# Building an antibody interface on an LTXXQ motif family protein

The target is an LTXXQ motif family protein from Sphingobacterium, and the binder is an antibody Fv made of a heavy chain (H:) and a light chain (L:).

Target sequence: MKKLFLTGISLLFALTLTFAQEGNPEEKAKQVVTELTEKLTLTDDQQKSIYDIVLDNAKQKEALKADTTLSPEALSEAVSRLKETKKAQITEKLSDEQKALYAQIIADKKK

Starting binder, heavy then light chain: VH: QVQLQQSGPELVRPGVSVKISCKGSGYNFTNYQMHWVKQSHAESLEWIGVIYTLAGYTNYNQKFKDKATMTVDISSSTAYLELARLTSEDSAIYYCARSTYSTPNFAYWGQGTLVTVSS VL: DIVMTQTPKFLLVSAGDKVTITCKASQSVDDRLTWYQQKPGQSPKLLIYYADKLHTGVPDRFTGSGYGTDFTFTISTVQAEDLAVYFCQQTIQGPATFGGGTKVEIK

In silico complex, binder last:
């Protein structure tokens, strides 16, 4: 069972967010793992580990975006730091051959 | 159940530093933020700042930016507050508090750590 | 910084009385207003968030209302265990400032 709720009052909002936005944390994590599995030939253990990493990162990103006490500059810096953390965590789960392919995937997505 | 367990009371002399710990249990530590709050007396609560536990990003109340340093150790699910160059004005109870995933209200609080700075 | 002015500072009431506490923000905080209860020797406890949402497990004699700058917290029928200091906090803008507190004592 997939639970997207954090507290009682957020139940309807979180549910609406899940159905109204295709990029909810769980769905984003599944999409990333599917893409990386195809491109890197991930093992089952790697898929599970990377799913947990991406899910944790997606949840933290949603928390940052909801924090109105952050200035736009602070938010941008925090998101960038989170992205670098995710990259490091994923890389640590990969073989040397997979790391090279992953670095290329990241380079191709930079704009 | 969610619990925030803080380190015990500190009695220190002026000019030194102290490091308070807050161990979170009963939840996934990296999915939530940890806040720190100073209580100087019964009717004085001050927000020190928040640390985002996964990447260690910090956002400080400017009043405390040169006094306080927030860090985390993910492997032990523990947040830390270091207070530098203590004076009598730093004598207070310090709380850690966890916000909910999508809202900044503090549903869970540690028991508090009393810091006493004696001359 | 957004200043949160909380009134009154002190209330002495009888069990069964209605308690009303106000919190005024120096600028709009929308609905980002939270109420906490702190009983003697205890940590603060969340009662109400988003101005009027009751936290799970909090008795319904506690209510909140308001939007923008003027907020009200009410205990409809005060009980002996409601002896505490009550705080408001805004979380719209950093730093997330608290009100000065209201001490409620029961005769």
């Amino acid at each position: 069972m997939k639970k997207l709720f954090l507290t009682g009052i957020s139940l309807l909002f979180a549910l609406t967010l899940t159905f109204a936005q295709e990029g909810n944390p769980e769905e984003k994590a599944k999409q990333v793992v599917t893409e990386l599995t195809e491109k890197l030939t991930l093992t089952d253990d790697q898929q599970k580990s990377i799913y947990d990493i991406v899910l944790d990162n997606a949840k933290q990103k949603e928390a940052l975006k909801a924090d109105t006490t952050l200035s736009p500059e602070a938010l941008s810096e925090a998101v960038s730091r989170l992205k670098e953390t995710k990259k490091a965590q994923i890389t640590e789960k990969l073989s040397d051959e997979q790391k090279a392919l992953y670095a290329q995937i990241i380079a191709d997505k930079k704009k | 159940q969610v619990q925030l367990q803080q380190s015990g009371p500190e009695l220190v002399r002026p000019g030194v530093s102290v490091k308070i710990s807050c161990k979170g249990s009963g939840y996934n530590f990296t999915n939530y933020q940890m806040h720190w709050v100073k209580q100087s007396h019964a009717e004085s609560l001050e927000w020190i700042g928040v640390i985002y536990t996964l990447a260690g990003y910090t956002n400080y109340n400017q009043k405390f930016k040169d006094k306080a340093t927030m860090t985390v150790d993910i492997s032990s699910s523990t947040a830390y507050l270091e207070l530098a160059r203590l004076t009598s004005e730093d004598s207070a109870i310090y709380y850690c508090a966890r916000s909910t995933y999508s809202t900044p209200n503090f549903a869970y609080w540690g028991q508090g750590t009393l810091v006493t700075v004696s001359s | 910084d957004i200043v949160m002015t909380q009134t009154p500072k002190f209330l002495l009431v009888s069990a069964g009385d209605k308690v009303t506490i106000t919190c005024k923000a120096s600028q709009s905080v929308d609905d980002r207003l939270t109420w906490y209860q702190q009983k003697p020797g205890q940590s603060p406890k969340l009662l109400i968030y988003y101005a009027d949402k009751l936290h799970t497990g909090v008795p319904d004699r506690f209510t909140g209302s308001g939007y923008g700058t003027d907020f009200t917290f009410t205990i409809s029928t005060v009980q002996a265990e409601d002896l505490a200091v009550y705080f408001c906090q805004q979380t719209i803008q950093g730093p997330a400032t608290f009100g000065g507190g209201t001490k409620v004592e029961i005769k």

Binder residues carry a chain prefix and are numbered sequentially along each chain; residues without a prefix belong to the target. Every structure and every outcome below is a structure prediction model's opinion of the interface, not a laboratory measurement.

The site is mostly helical. One stretch offers D56, N57, K59, Q60, A63 and L64, a loop follows with D67, T68, T69 and L70, and further helical residues run from A74 to Q89. Small and greasy side chains (A63, L64, A78, L82) therefore sit among charged ones (D56, K59, E77, R81). In the starting model, CDR-H2 did most of the work: H:Y52 packed on A63, L64 and D67 and hydrogen-bonded to D67, H:L54 packed on D56, N57, Q60 and L82, and H:Y57 packed on A74, E77, A78 and R81. The light chain reached T68 through backbone hydrogen bonds from L:T91 and L:I92.

Variant 1. The mutations H:A55L, H:N59L and L:G94N were made together, and the model judged the result less likely to bind than the starting design. H:A55 had packed on R81 and L82 and made a backbone hydrogen bond to R81; H:L55 packed on L64 instead, in a shifted pose. H:L59 lost the packing on L70, and L:N94 lost a slight touch on T69. Leucine's extra bulk at 55 may have contributed, but the three changes cannot be separated.

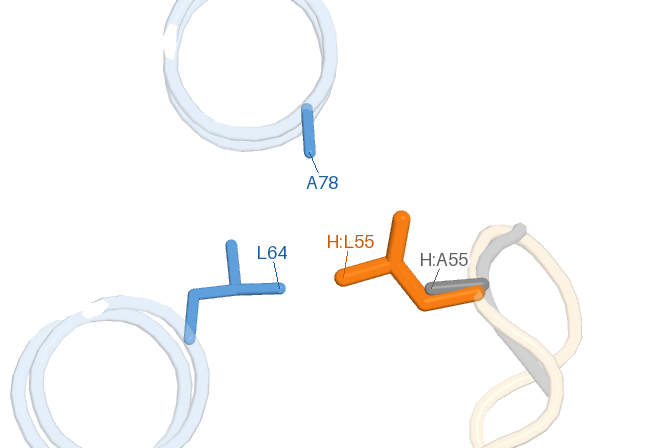
H:A55L, shown with target residues L64 and A78; the old side chain is gray, the new one orange and the target blue. The close-ups each come from a single predicted structure, whose polar contacts are dashed; a bond that most other predictions lack is treated as absent in the text.

Variant 2. H:Y101F, a single mutation in CDR-H3, underperformed the current lead in silico by a wide margin. H:Y101 had packed on K59. In the new model the binder sat differently, with H:F101 packed on A88 and Q89 and its backbone hydrogen-bonded to Q89. Only a hydroxyl was removed, and the contacts do not explain why that cost so much.

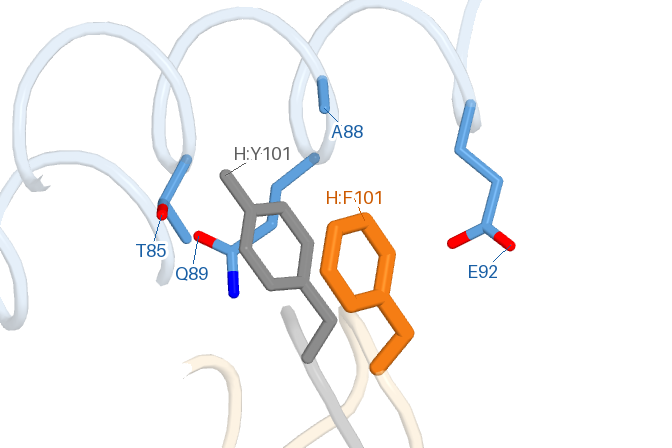
H:Y101F, shown with target residues T85, A88, Q89 and E92.

Variant 3. With H:L54Q, predicted binding was again far less likely than for the current lead. H:L54 had packed on D56, N57, Q60 and L82. The model could not place the glutamine variant reliably, so its new contacts cannot be read. A plausible inference is that a polar side chain was a poorer partner for greasy L82.

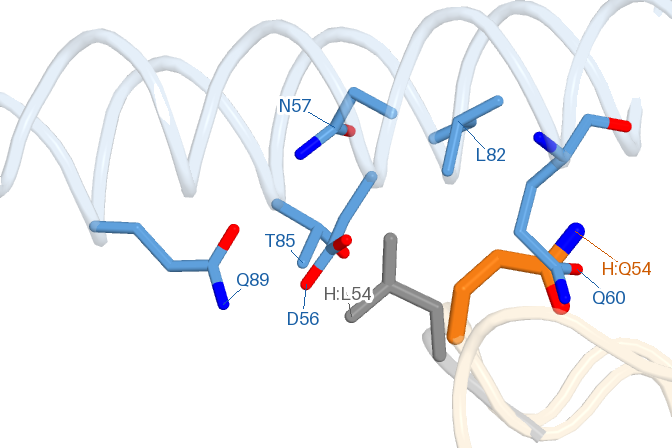
H:L54Q, shown with target residues D56, N57, Q60, L82, T85 and Q89.

Variant 4. H:Y52M, H:Y57S and L:I92M went in together; the model rated this variant much less likely to bind. The current lead had used H:Y52 on A63, L64 and D67, H:Y57 on A74, E77, A78 and R81, and the backbone of L:I92 on T68. No trustworthy placement emerged. Two aromatic rings were lost at once, which probably hurt, though neither loss was tested alone.

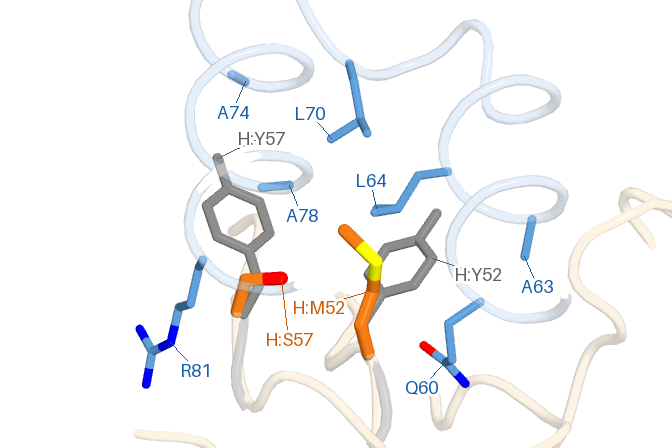
H:Y52M and H:Y57S, shown with target residues Q60, A63, L64, L70, A74, A78 and R81.

Variant 5. Three neighbors in CDR-H2 changed: H:T53I, H:L54I and H:A55Y. In silico, the trio fell far behind the current lead. Previously H:T53 had only grazed Q60, while H:L54 and H:A55 both packed on L82. The model reached no dependable pose. Tyrosine's size in alanine's place may have been a problem, but the variant does not isolate it.

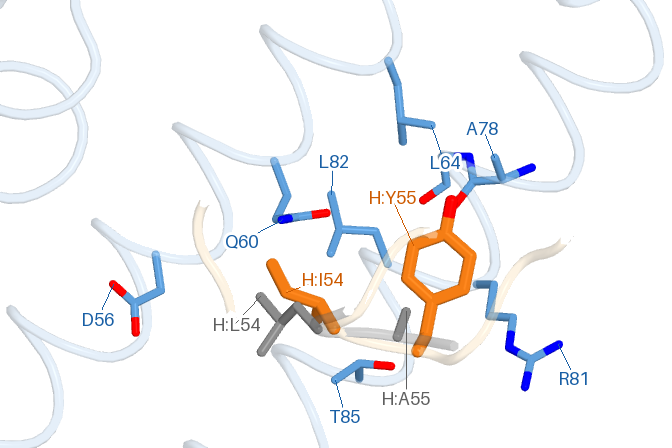
H:L54I and H:A55Y, shown with target residues D56, Q60, L64, A78, V79, R81, L82 and T85.

Variant 6. Combining H:Y52K, H:L54D and L:I92A gave a design that was, by the model, far less likely to bind. H:Y52 had packed on A63 and L64, and H:L54 on L82, among other contacts. The new arrangement was too uncertain to interpret. Placing charges against these greasy residues is a likely part of the trouble, with the three effects still entangled.

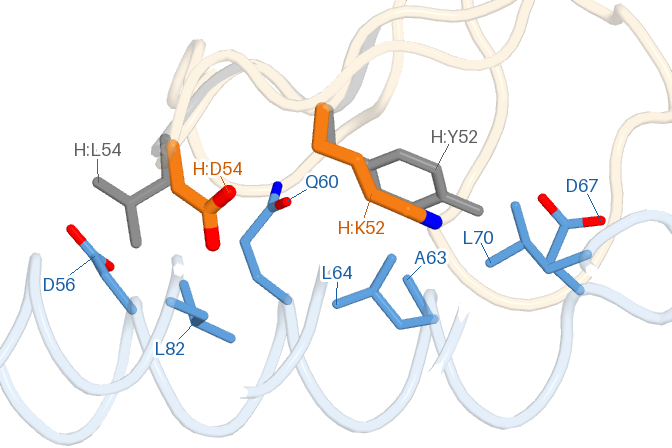
H:L54D and H:Y52K, shown with target residues D56, Q60, A63, L64, D67, L70 and L82.

Variant 7. H:Y52F, H:L54R and H:Y101F were combined, and the current lead outperformed them by a large margin in silico. H:Y52F kept the ring but removed the hydroxyl from a residue that had hydrogen-bonded to D67; H:L54R put a charge where leucine had packed on L82. Either could have mattered, as could H:Y101F, but the model offered no reliable pose to decide between them.

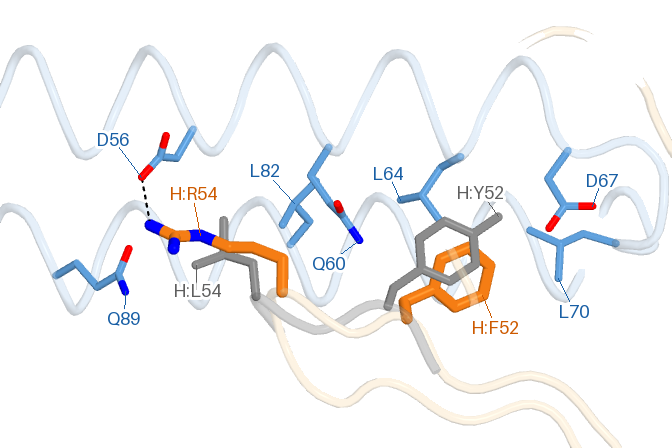
H:L54R and H:Y52F, shown with target residues D56, Q60, L64, D67, L70, L82 and Q89.

Variant 8. H:T53V, on its own, outperformed the current lead in silico and became the new one. The residue itself grazed Q60 both before and after. Around it, H:Y52 gained packing on Q60, and H:L54 gained backbone hydrogen bonds to Q60 and T85 while losing its packing on L82. H:A55 let go of R81. The gain may therefore come from the loop settling differently rather than from valine's own contact.

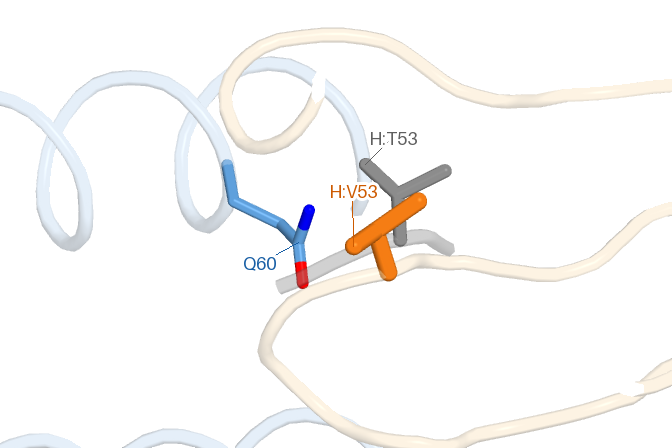
H:T53V, shown with target residue Q60.

Variant 9. H:A55I was tested alone on the new lead and came out less likely to bind, by the model. H:A55 had packed on L82 with a backbone hydrogen bond to Q60. Isoleucine packed more widely, on A78, R81, L82 and T85, and H:Y57 gained hydrogen bonds to E77 and the backbone of A74. However, H:L54 lost its backbone hydrogen bonds to Q60 and T85. The larger side chain may have bought packing at the expense of those bonds.

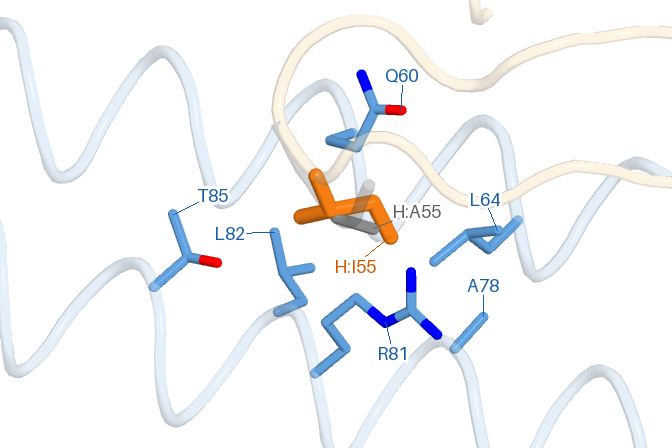
H:A55I, shown with target residues Q60, L64, A78, R81, L82 and T85.

Variant 10. The set H:Y52V, H:N59F and L:G94T scored as much less likely to bind than the current lead. H:Y52 had packed on Q60, A63, L64 and D67 and hydrogen-bonded to D67; H:N59 had packed on L70, and L:G94 had paired backbone to backbone with T69. The model gave no clear replacement pose. Valine has neither a ring nor a hydroxyl, a probable but unisolated cost.

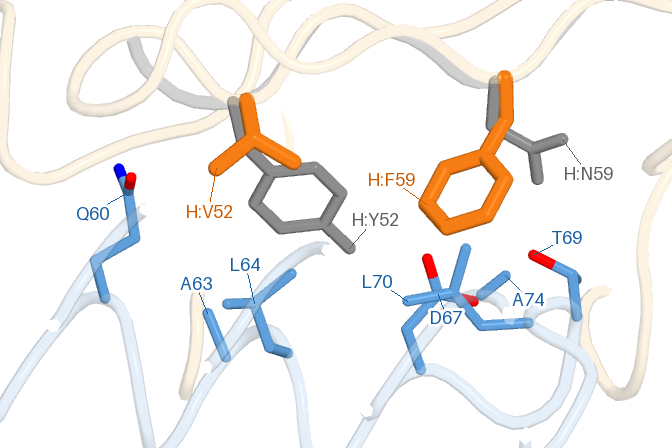
H:Y52V and H:N59F, shown with target residues Q60, A63, L64, D67, T69, L70 and A74.

Variant 11. H:Q33H, a lone mutation in CDR-H1, left the design far less likely to bind, by the model. Glutamine had lightly touched A63. Histidine packed on A63 properly, but H:Y52 lost its own packing there. One contact seemingly displaced another, which does not fully account for so large a drop.

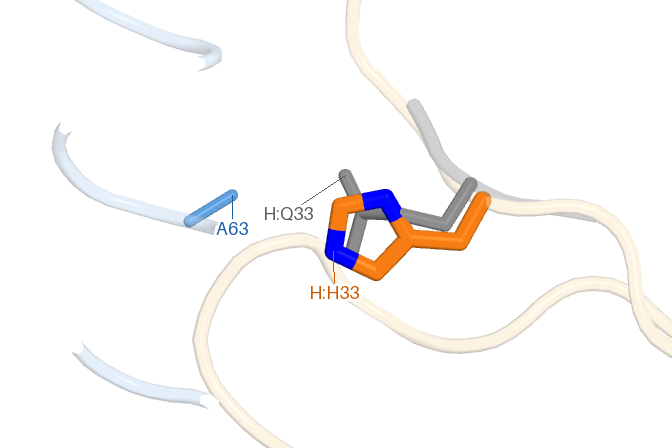
H:Q33H, shown with target residue A63.

Variant 12. H:N28Y, H:Y32R and H:Y52D were introduced together, and this variant underperformed heavily in silico. In the current lead, H:N28 hydrogen-bonded to D56, H:Y32 brushed Q60, and H:Y52 held its contacts around A63, L64 and D67. No pose was firm enough to read. Aspartate at 52 would bring negative charge near D67, a likely but unproven source of repulsion.

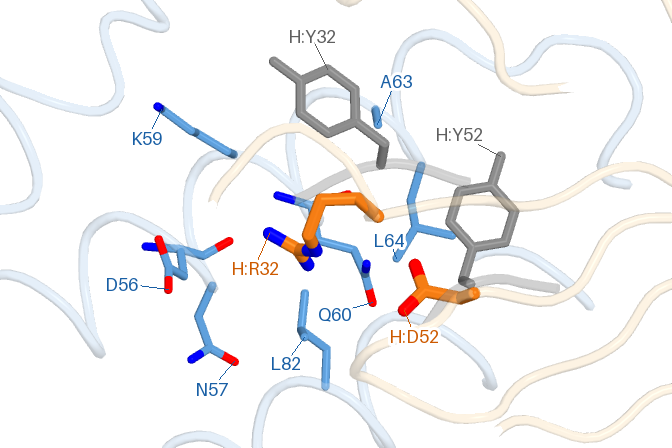
H:Y52D and H:Y32R, shown with target residues D56, N57, K59, Q60, A63, L64 and L82.

Variant 13. H:Y101F, H:P104H and L:T91I together produced a variant more likely to bind, by the model, and it became the current lead. Yet H:Y101 had packed on P25, K59 and E62, while H:F101 held nothing steadily. H:H104 newly grazed D67 and T69, L:I91 swapped a backbone hydrogen bond to T68 for light touches on T68 and T69, and H:G56 lost a backbone hydrogen bond to R81. These contacts do not explain the gain, and no single mutation can claim it.

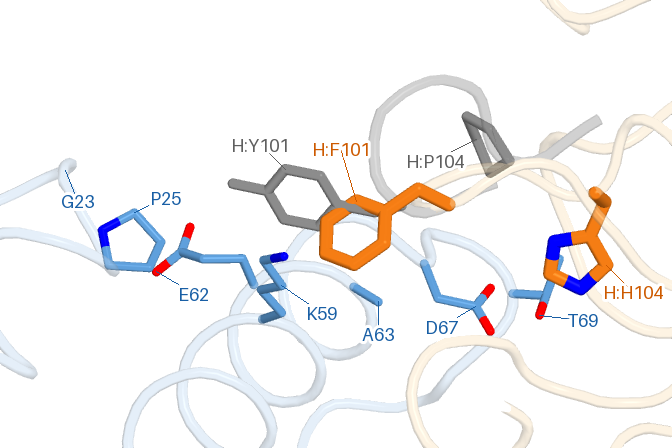
H:Y101F and H:P104H, shown with target residues G23, P25, K59, E62, A63, D67 and T69.

Variant 14. H:A55I returned, now with L:I92Y and L:G94A, and the result was far less likely to bind than the current lead, by the model. Isoleucine again packed on A78, R81, L82 and T85. L:Y92 kept the backbone hydrogen bond to T68, L:I91 gained one, and L:A94 still brushed T69. On the heavy chain, H:L54 lost its packing on D56 and its backbone hydrogen bond to Q60, and H:Y52 lost its packing on Q60. Bulk at 55 may again have disturbed its neighbors, though the light-chain changes may share the blame.

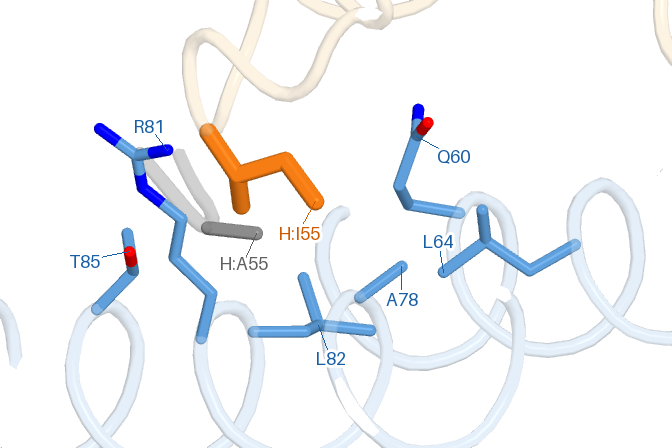
H:A55I, shown with target residues Q60, L64, A78, R81, L82 and T85.

Variant 15. H:N31R performed about the same as the current lead in silico, so the lead stayed as it was. Asparagine had lightly touched D56 and K59. Arginine packed on both and formed a salt bridge with D56, but it also brought like charge close to K59. Attraction and repulsion may roughly have canceled.

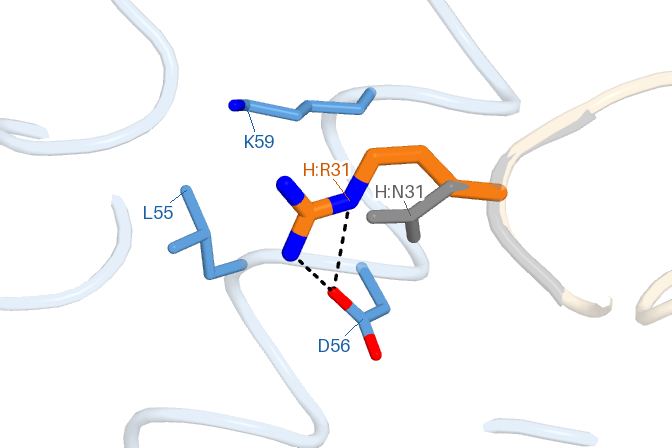
H:N31R, shown with target residues L55, D56 and K59.

The best design overall was therefore the lead set by variant 13, carrying H:T53V, H:Y101F, H:P104H and L:T91I. The model rated it far more likely to bind than the starting design.

Final binder, heavy then light chain: VH: QVQLQQSGPELVRPGVSVKISCKGSGYNFTNYQMHWVKQSHAESLEWIGVIYVLAGYTNYNQKFKDKATMTVDISSSTAYLELARLTSEDSAIYYCARSTFSTHNFAYWGQGTLVTVSS VL: DIVMTQTPKFLLVSAGDKVTITCKASQSVDDRLTWYQQKPGQSPKLLIYYADKLHTGVPDRFTGSGYGTDFTFTISTVQAEDLAVYFCQQIIQGPATFGGGTKVEIK

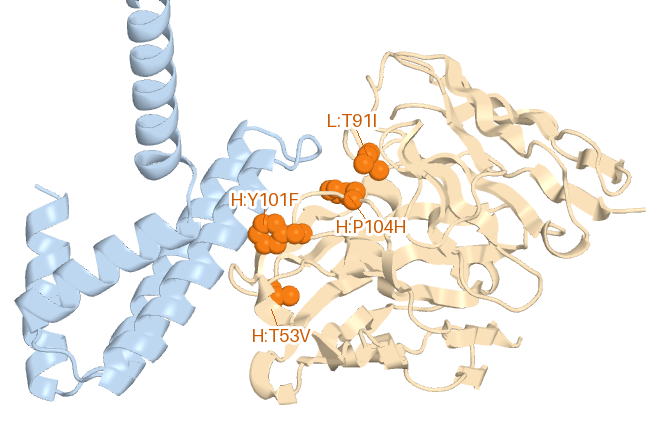
The whole final complex, with the target pale blue, the binder pale orange and the side chains that differ from the start as orange spheres.

What this target wants from a binder, as far as the predictions favor anything, is a well-fitted CDR-H2. They favor tyrosine at H:52, packing on Q60, A63 and L64 and hydrogen-bonding to D67; every replacement failed, though always in company. They favor leucine at H:54: glutamine failed alone, while isoleucine, aspartate and arginine failed only in combinations. H:55 is best kept small, since isoleucine did worse even by itself. Valine suited H:53, whereas isoleucine there was tried only alongside other changes.

H:Y57, packing from A74 to R81, and H:N59, packing on L70, are sensibly kept, although their replacements were never tested alone. In CDR-H1, glutamine at H:33 is worth preserving, H:N28 hydrogen-bonds to D56, and arginine at H:31 brought no predicted benefit. On the light chain, L:I92 reaches T68 through its backbone, so its side chain's role remains unclear. H:101 depends on context: phenylalanine hurt alone in the starting design but was part of the best one. Above all, the predictions advise against crowding H:55 or trading the greasy contact at H:54 for a polar one.